# Variants of a minibinder against replication factor A protein 3

The binder covered a largely helical surface, with adjoining loops and strands, on replication factor A protein 3 from Aphidomorpha.

Target sequence: MESVTIPTRAYVNGSFLQKFTDKAVTLIGNVLKVSPDGKSLTMQTTDDQVVTVNFHEPIDSALDGWVEVHGLAKDKGTVAGESYYNLPSSITDDFDKPQFNEAVSLIFSLSNPLK

Starting 70-residue binder: QNFALTYRPFTDYFGGKMTEEMAKVFFEAKKAGAKVSSAEEVRRYAKENVGVDLSEEEIERLFEYLKANQ

Predicted structure:
């Protein structure tokens, strides 16, 4: 039986973010706002949690819609953002958030690293 | 397609050992609370409830994944 491996940049949602503190994650959310200096992105995750992503360099202040953020999970619902990508509408128009969230939960249960 | 993003956690986690079609079956079975006790039940579930014909290797691998999680 082949074992499965944890991806080096796991897909998470808001609920699982704190389980990945100091680990590389991929987080998908809908933009709520970008700070005036362009270094903070506030977004609503697929499970309706509000997460702040902090970047070292300013990002596009007109950023809108769905984004995929690659970064390092930090405390208290924050992410140290490394990069971000606007997701095209062809991918997001029929995006099933509840099913995505359930998929994240199921993956976590499979990899139960504390056992 | 939309399924590429929705099931991305599965296909990414399994690193190519779970095809998109296997991921659909796995997800639908878990969502429905389906329990399987044999690979034959997995084949039947995939065909009848998801409408896919999986290879014997895919069915056996999917059975291992489902059994470990029910």
């Amino acid at each position: 039986m082949e074992s499965v491996t944890i991806p080096t940049r796991a897909y998470v949602n808001g609920s699982f973010l704190q389980k990945f503190t100091d680990k590389a994650v991929t987080l998908i959310g809908n933009v709520l706002k970008v700070s005036p200096d362009g270094k903070s992105l506030t977004m609503q995750t697929t499970d309706d949690q509000v997460v702040t992503v902090n970047f070292h360099e300013p990002i596009d202040s007109a950023l809108d819609g769905w984004v995929e953020v690659h970064g390092l999970a930090k405390d208290k619902g924050t992410v140290a953002g490394e990069s971000y990508y606007n997701l095209p509408s062809s991918i997001t128009d029929d995006f099933d958030k509840p099913q995505f969230n359930e998929a994240v939960s199921l993956i976590f249960s499979l990899s139960n690293p504390l056992k | 397609q939309n399924f590429a993003l929705t099931y991305r956690p599965f296909t990414d986690y399994f690193g190519g050992k779970m095809t998109e079609e296997m991921a659909k079956v796995f997800f639908e079975a878990k969502k429905a609370g389906a329990k399987v006790s044999s690979a034959e039940e997995v084949r039947r579930y995939a065909k009848e409830n998801v409408g896919v014909d999986l290879s014997e290797e895919e069915i056996e691998r999917l059975f291992e994944y489902l059994k470990a999680n029910q």

All structures and binding effects came from computation rather than experiment. Each round mutated the best design so far, and only improvements were carried forward. Residues belong to the binder unless marked as the target's.

## Round 1

In Thr6→Met/Lys17→Tyr/Asn69→Leu, the threonine had hydrogen-bonded to the backbone of target Asp96 and touched target Gln99. Lys17 had no steady partner, and Asn69 met target Leu110. The predicted effect was neutral, and the starting design stayed. Met6 traded the hydrogen bond for packing against target Asp96 and Phe100, perhaps an even exchange.

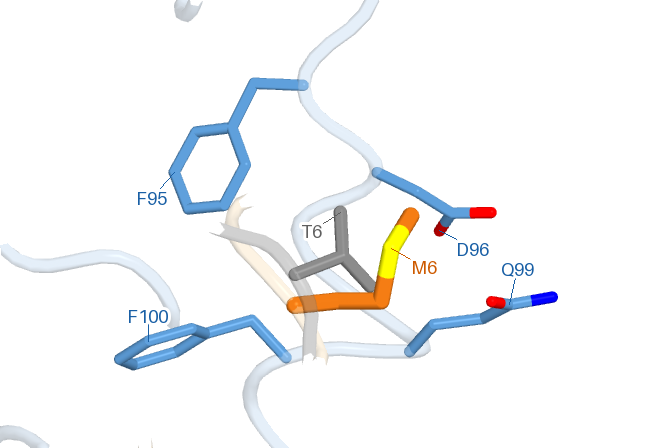
Thr6→Met near target Asp96, Gln99 and Phe100, with the old side chain gray, the new one orange and target residues blue. Each close-up shows one of several predicted models, with close polar atoms joined by dashes; a bond that most other predictions lack is treated as absent in the text.

## Round 2

Gln1→Ser/Phe3→Gln changed two N-terminal residues without steady target contacts. The predicted effect was strongly positive, and both were kept. Ser1 touched target Asp94, Gln3 hydrogen-bonded to that residue's backbone, and the Asn2 backbone also bonded to it. Together, the mutations may have settled the terminus against this acidic loop.

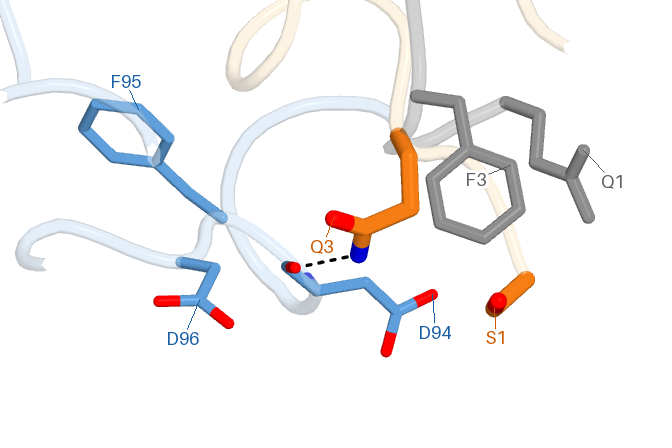
Gln1→Ser/Phe3→Gln beside target Asp94, Phe95 and Asp96.

## Round 3

Thr6→His/Tyr13→Val/Lys30→Tyr altered the partners of target Asp96 and Gln99 (Thr6), target Pro7, Ile107 and Leu110 (Tyr13), and target Leu106 (Lys30). The predicted effect was strongly negative. No reliable binding arrangement emerged, so contacts could not explain the result.

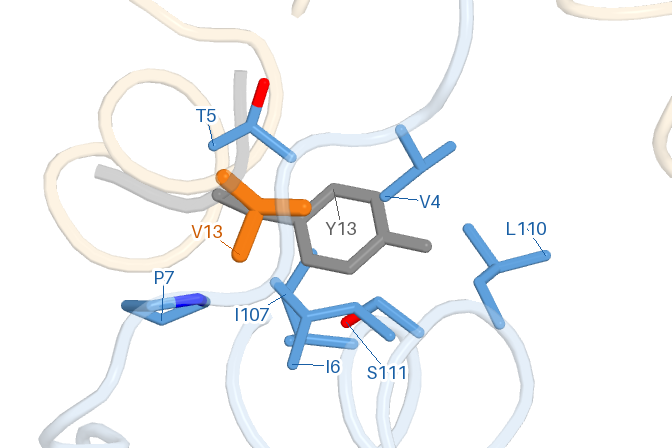
Tyr13→Val with target Pro7, Ile107 and Leu110.

## Round 4

Before Arg8→Ile/Tyr13→Met/Glu28→Thr, Arg8 hydrogen-bonded to target Tyr11 and paired with target Glu68. Tyr13 lay against target Pro7, Ile107 and Leu110, while Glu28 grazed target Gln99. A large negative effect was predicted. Ile8 touched target Tyr11 and Phe100 but made neither polar bond, and Met13 missed target Leu110. Either loss could have mattered.

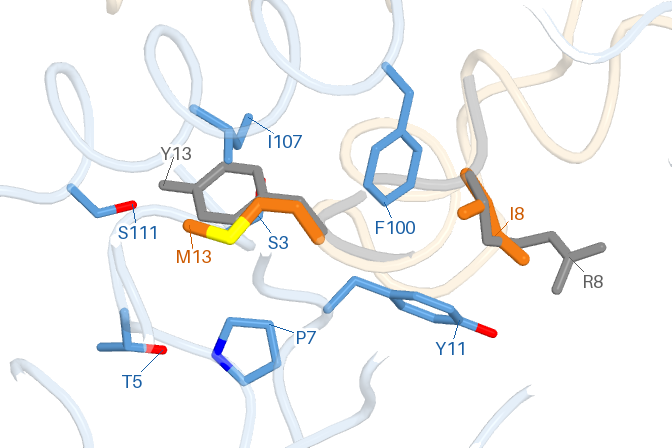
Arg8→Ile/Tyr13→Met near target Pro7, Tyr11, Phe100 and Ile107.

## Round 5

Tyr7→Asn shortened a first-helix residue that hydrogen-bonded to target Gln99. Its predicted effect was strongly negative, and the binder could not be placed with confidence. Asparagine's shorter reach and poor helix propensity are possible reasons.

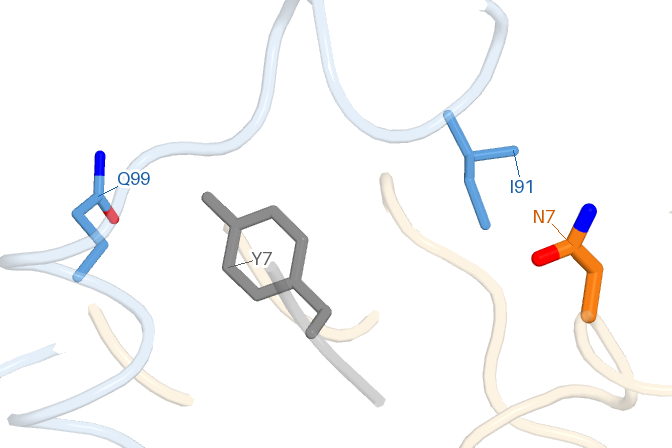
Tyr7→Asn, laid onto the earlier design's pose, near target Ile91 and Gln99.

## Round 6

Phe10→Val replaced a first-helix ring resting on target Ala103, Leu106 and Ile107. The predicted effect was positive, and valine was carried forward. Val10 touched only target Ile107, but Pro9 gained target Val104 and Phe27 gained target Ala103. Less bulk may have let these neighbors settle closer, although two hydrogen bonds to target Asp94 disappeared.

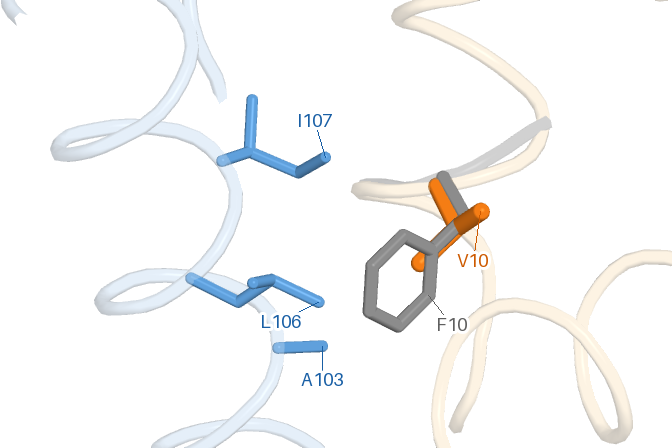
Phe10→Val facing target Ala103, Leu106 and Ile107.

## Round 7

Val10→Phe/Glu21→Asp restored the ring where valine touched target Ile107 and shortened a second-helix residue without steady contacts. The pair had a strongly negative predicted effect. Phe10 recovered its former partners while Phe27 lost target Ala103, suggesting competition between the rings, though Asp21 may also have contributed.

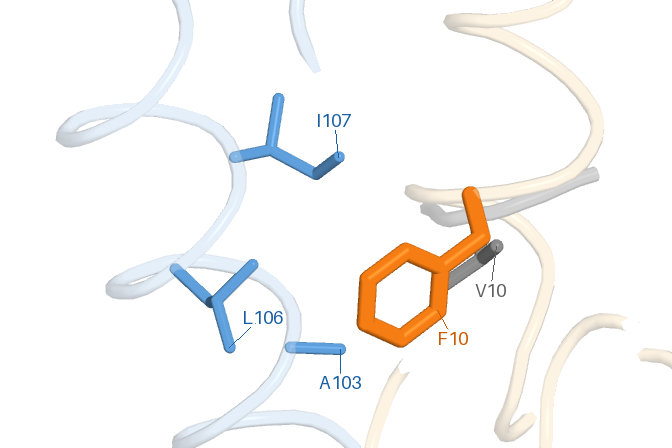
Val10→Phe facing target Ala103, Leu106 and Ile107.

## Round 8

Thr6→Val/Pro9→Val/Val10→Phe changed the first helix. Thr6 had contacted target Asp96 and Gln99; Pro9, target Tyr11, Phe100, Ala103 and Val104; and Val10, target Ile107. The predicted effect was positive, and all three were adopted.

Val6 lay against target Gln99 and Phe100, Val9 added target Ile107, and Phe10 regained target Ala103 and Leu106. Ser1 and Asn2 gained hydrogen bonds, whereas positions 6, 7 and 8 lost theirs. Replacing proline may have regularized the helix and improved nonpolar packing, but no mutation was isolated.

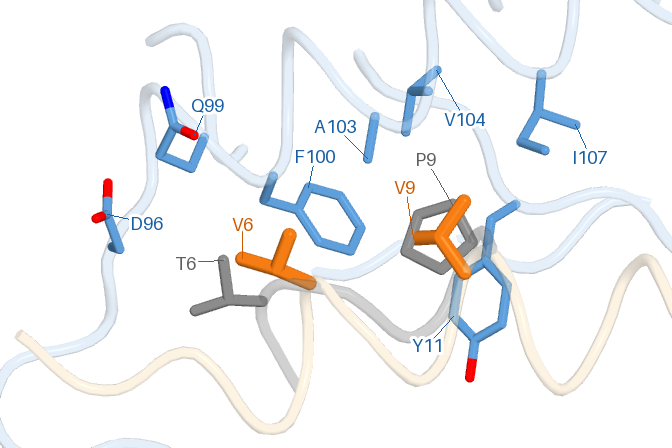
Thr6→Val/Pro9→Val near target Tyr11, Gln99, Phe100 and Ile107.

## Round 9

Phe10→Tyr added a hydroxyl to the ring contacting target Ala103, Leu106 and Ile107. The effect was predicted to be strongly negative. Tyr10 hydrogen-bonded to the backbone of target Ala103, but both it and Lys30 lost target Leu106. Accommodating a polar group probably disturbed this hydrophobic patch.

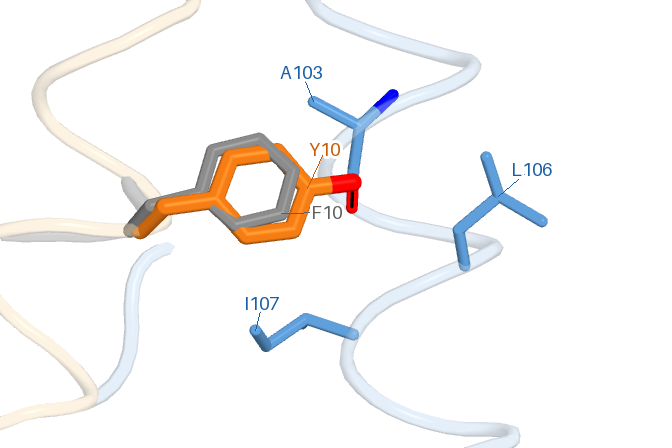
Phe10→Tyr beside target Ala103, Leu106 and Ile107.

## Round 10

Arg8→Val/Phe14→Gly/Phe26→Tyr replaced the arginine contacting target Tyr11 and Glu68, and rings touching target Val4 and Leu110, respectively. The predicted effect was strongly negative, with no dependable model of the complex. Losing the salt bridge or loosening the helix with glycine might have been responsible.

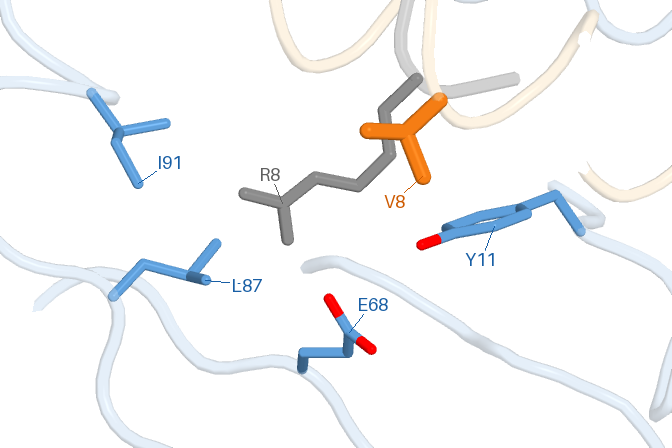
Arg8→Val with target Tyr11, Glu68, Leu87 and Ile91.

## Round 11

In Leu5→Gly/Phe26→Trp, the leucine had nestled among target Ile28, Ile91, Phe95 and Phe100, and the phenylalanine had met target Leu110. A strongly negative effect was predicted, and the binder's position was uncertain. Glycine would leave that hydrophobic pocket empty, although tryptophan's bulk could also have interfered.

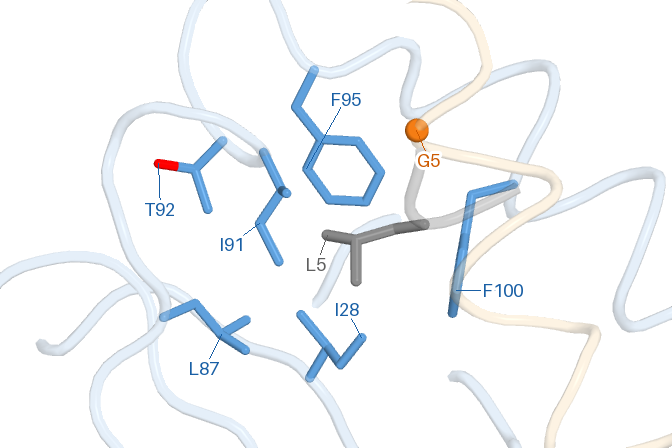
Leu5→Gly, laid onto the earlier design's pose, among target Ile28, Ile91, Phe95 and Phe100.

## Round 12

Phe27→Leu exchanged a second-helix ring spanning target Gln99, Glu102, Ala103 and Leu106. This had a large negative predicted effect. Leu27 reached only target Gln99, suggesting that the ring's breadth was needed to cover this stretch of helix.

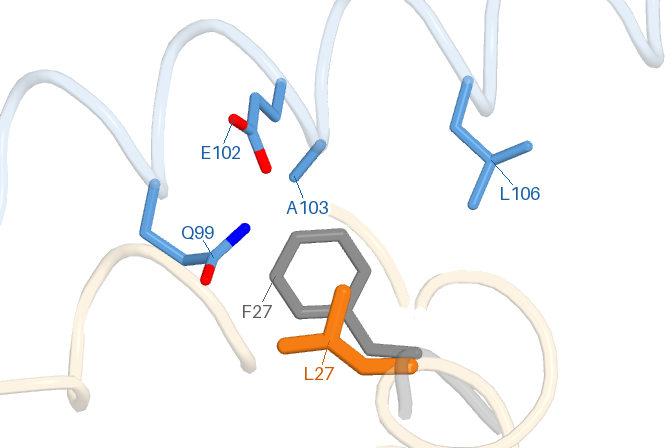
Phe27→Leu opposite target Gln99, Glu102, Ala103 and Leu106.

## Round 13

Arg8→Ile/Asp12→Arg changed two residues touching target Tyr11, the first also paired with target Glu68. Their joint predicted effect was strongly negative. Both replacements still touched that tyrosine, but the salt bridge was gone. A positive charge one turn along apparently could not substitute.

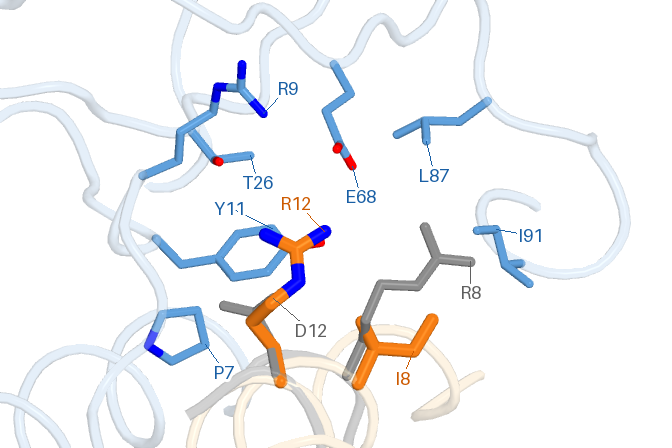
Arg8→Ile/Asp12→Arg near target Arg9, Tyr11 and Glu68.

## Round 14

Before Asp12→Ile/Lys31→Asn, Asp12 touched target Tyr11, while Lys31 hydrogen-bonded to target Gln99 and lay against target Glu102. The predicted effect was strongly negative. Ile12 kept the tyrosine contact, but Asn31 only brushed the lysine's partners. Lost reach at position 31, or lost charge at either site, may explain this.

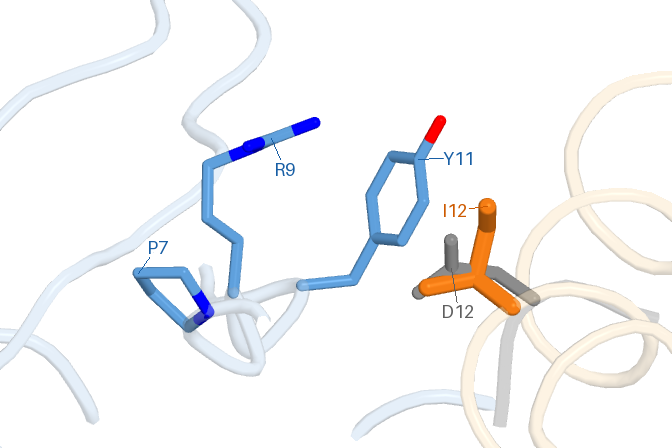
Asp12→Ile beside target Pro7, Arg9 and Tyr11.

## Round 15

Ser1→Lys/Tyr13→Lys/Asn69→Trp replaced a serine hydrogen-bonded to target Asp94 and Asp96, a tyrosine covering target Pro7, Ile107, Leu110 and Ser111, and an asparagine touching target Leu110. The predicted effect was negative. Trp69 kept its contact, but Lys1 lost the hydrogen bonds. Lys13 touched target Ile107 and bonded to target Ser111, perhaps too little to replace a ring.

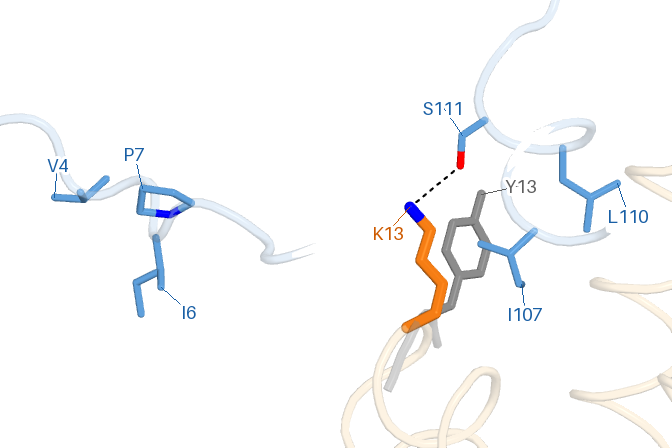
Tyr13→Lys near target Pro7, Ile107, Leu110 and Ser111.

## Round 16

Val6→His put an imidazole where valine met target Gln99 and Phe100. The prediction was a strongly negative effect. His6 kept both partners, but Ser1 and Asn2 lost hydrogen bonds to target Asp96 and Ser90, respectively. The polar ring may have displaced the N-terminus.

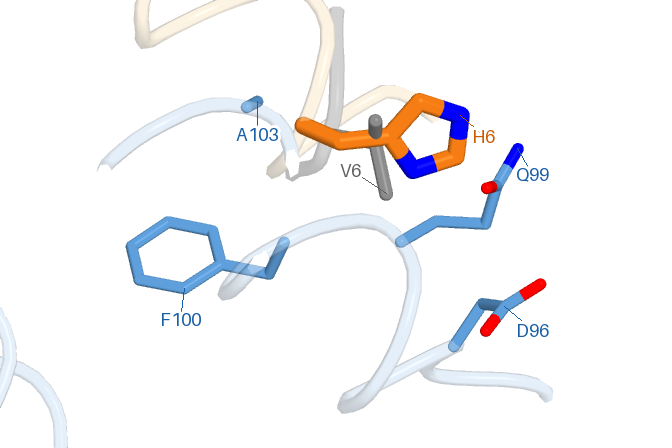
Val6→His beside target Asp96, Gln99 and Phe100.

## Round 17

Val6→Leu lengthened the same side chain against target Gln99 and Phe100. The predicted effect was strongly negative. Leu6 retained both and added target Ala103, so the contacts did not explain the result. Valine's compact shape may have suited this design, although methionine had been tolerated in an earlier combination.

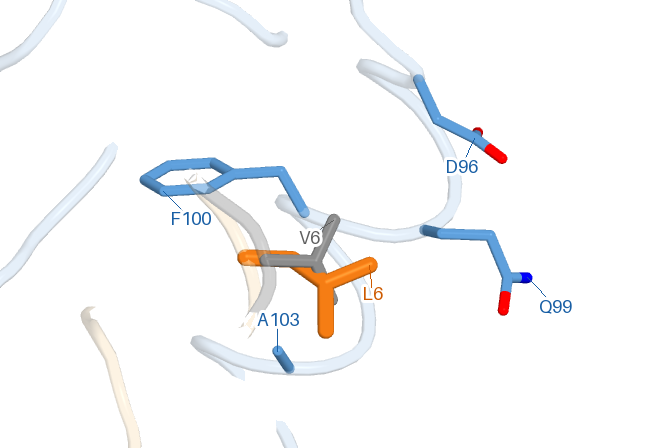
Val6→Leu beside target Gln99, Phe100 and Ala103.

## Round 18

Tyr13→Leu replaced the ring lying across target Pro7, Ile107, Leu110 and Ser111. Its predicted effect was large and negative. Leu13 held only target Ile107, and Arg8 lost its packing against target Tyr11. Leucine was probably too small to span this site.

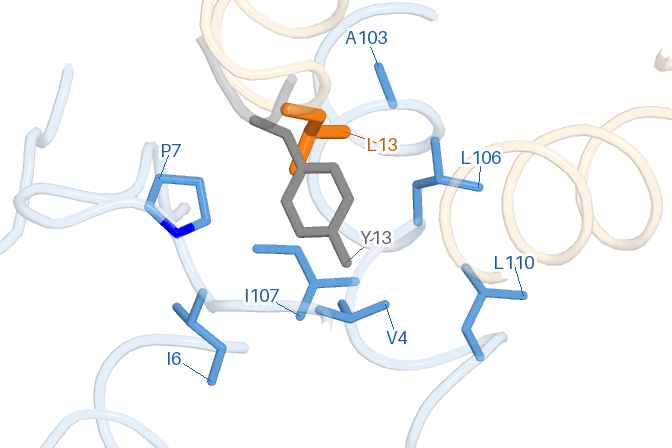
Tyr13→Leu near target Pro7, Ile107 and Leu110.

## The final design and the target's preferences

The best design overall came from round 8. It carried Gln1→Ser/Phe3→Gln/Thr6→Val/Pro9→Val, with a strongly positive predicted effect relative to the start.

Final sequence: SNQALVYRVFTDYFGGKMTEEMAKVFFEAKKAGAKVSSAEEVRRYAKENVGVDLSEEEIERLFEYLKANQ

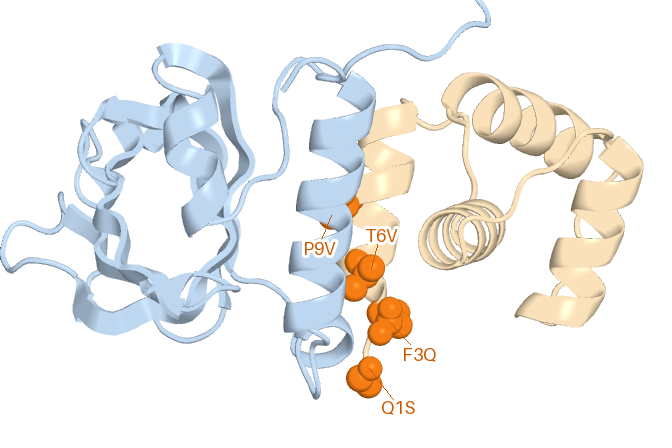
The final complex, with the target pale blue, the binder pale orange and side chains that differ from the start as orange spheres.

The predictions favored a nonpolar first-helix face: leucine at position 5 in the pocket beside target Phe95, and valines at 6 and 9 around target Phe100, although these preferences rested partly on combined mutations. Single mutations supported broad aromatic side chains at 13 and 27, and tyrosine over asparagine at 7. Position 10 favored a nonpolar residue, with valine outperforming phenylalanine alongside Thr6 and Pro9 but untested in the final design.

Around this core, the predictions favored polar partners for acidic target residues: Ser1 and Gln3 near target Asp94 and Asp96, Arg8 at target Glu68, and Lys31 near target Glu102, all tested only in combinations. They disfavored histidine or leucine at 6, tyrosine at 10, leucine at 13 or 27, and combinations that removed Arg8 or put glycine in the first helix.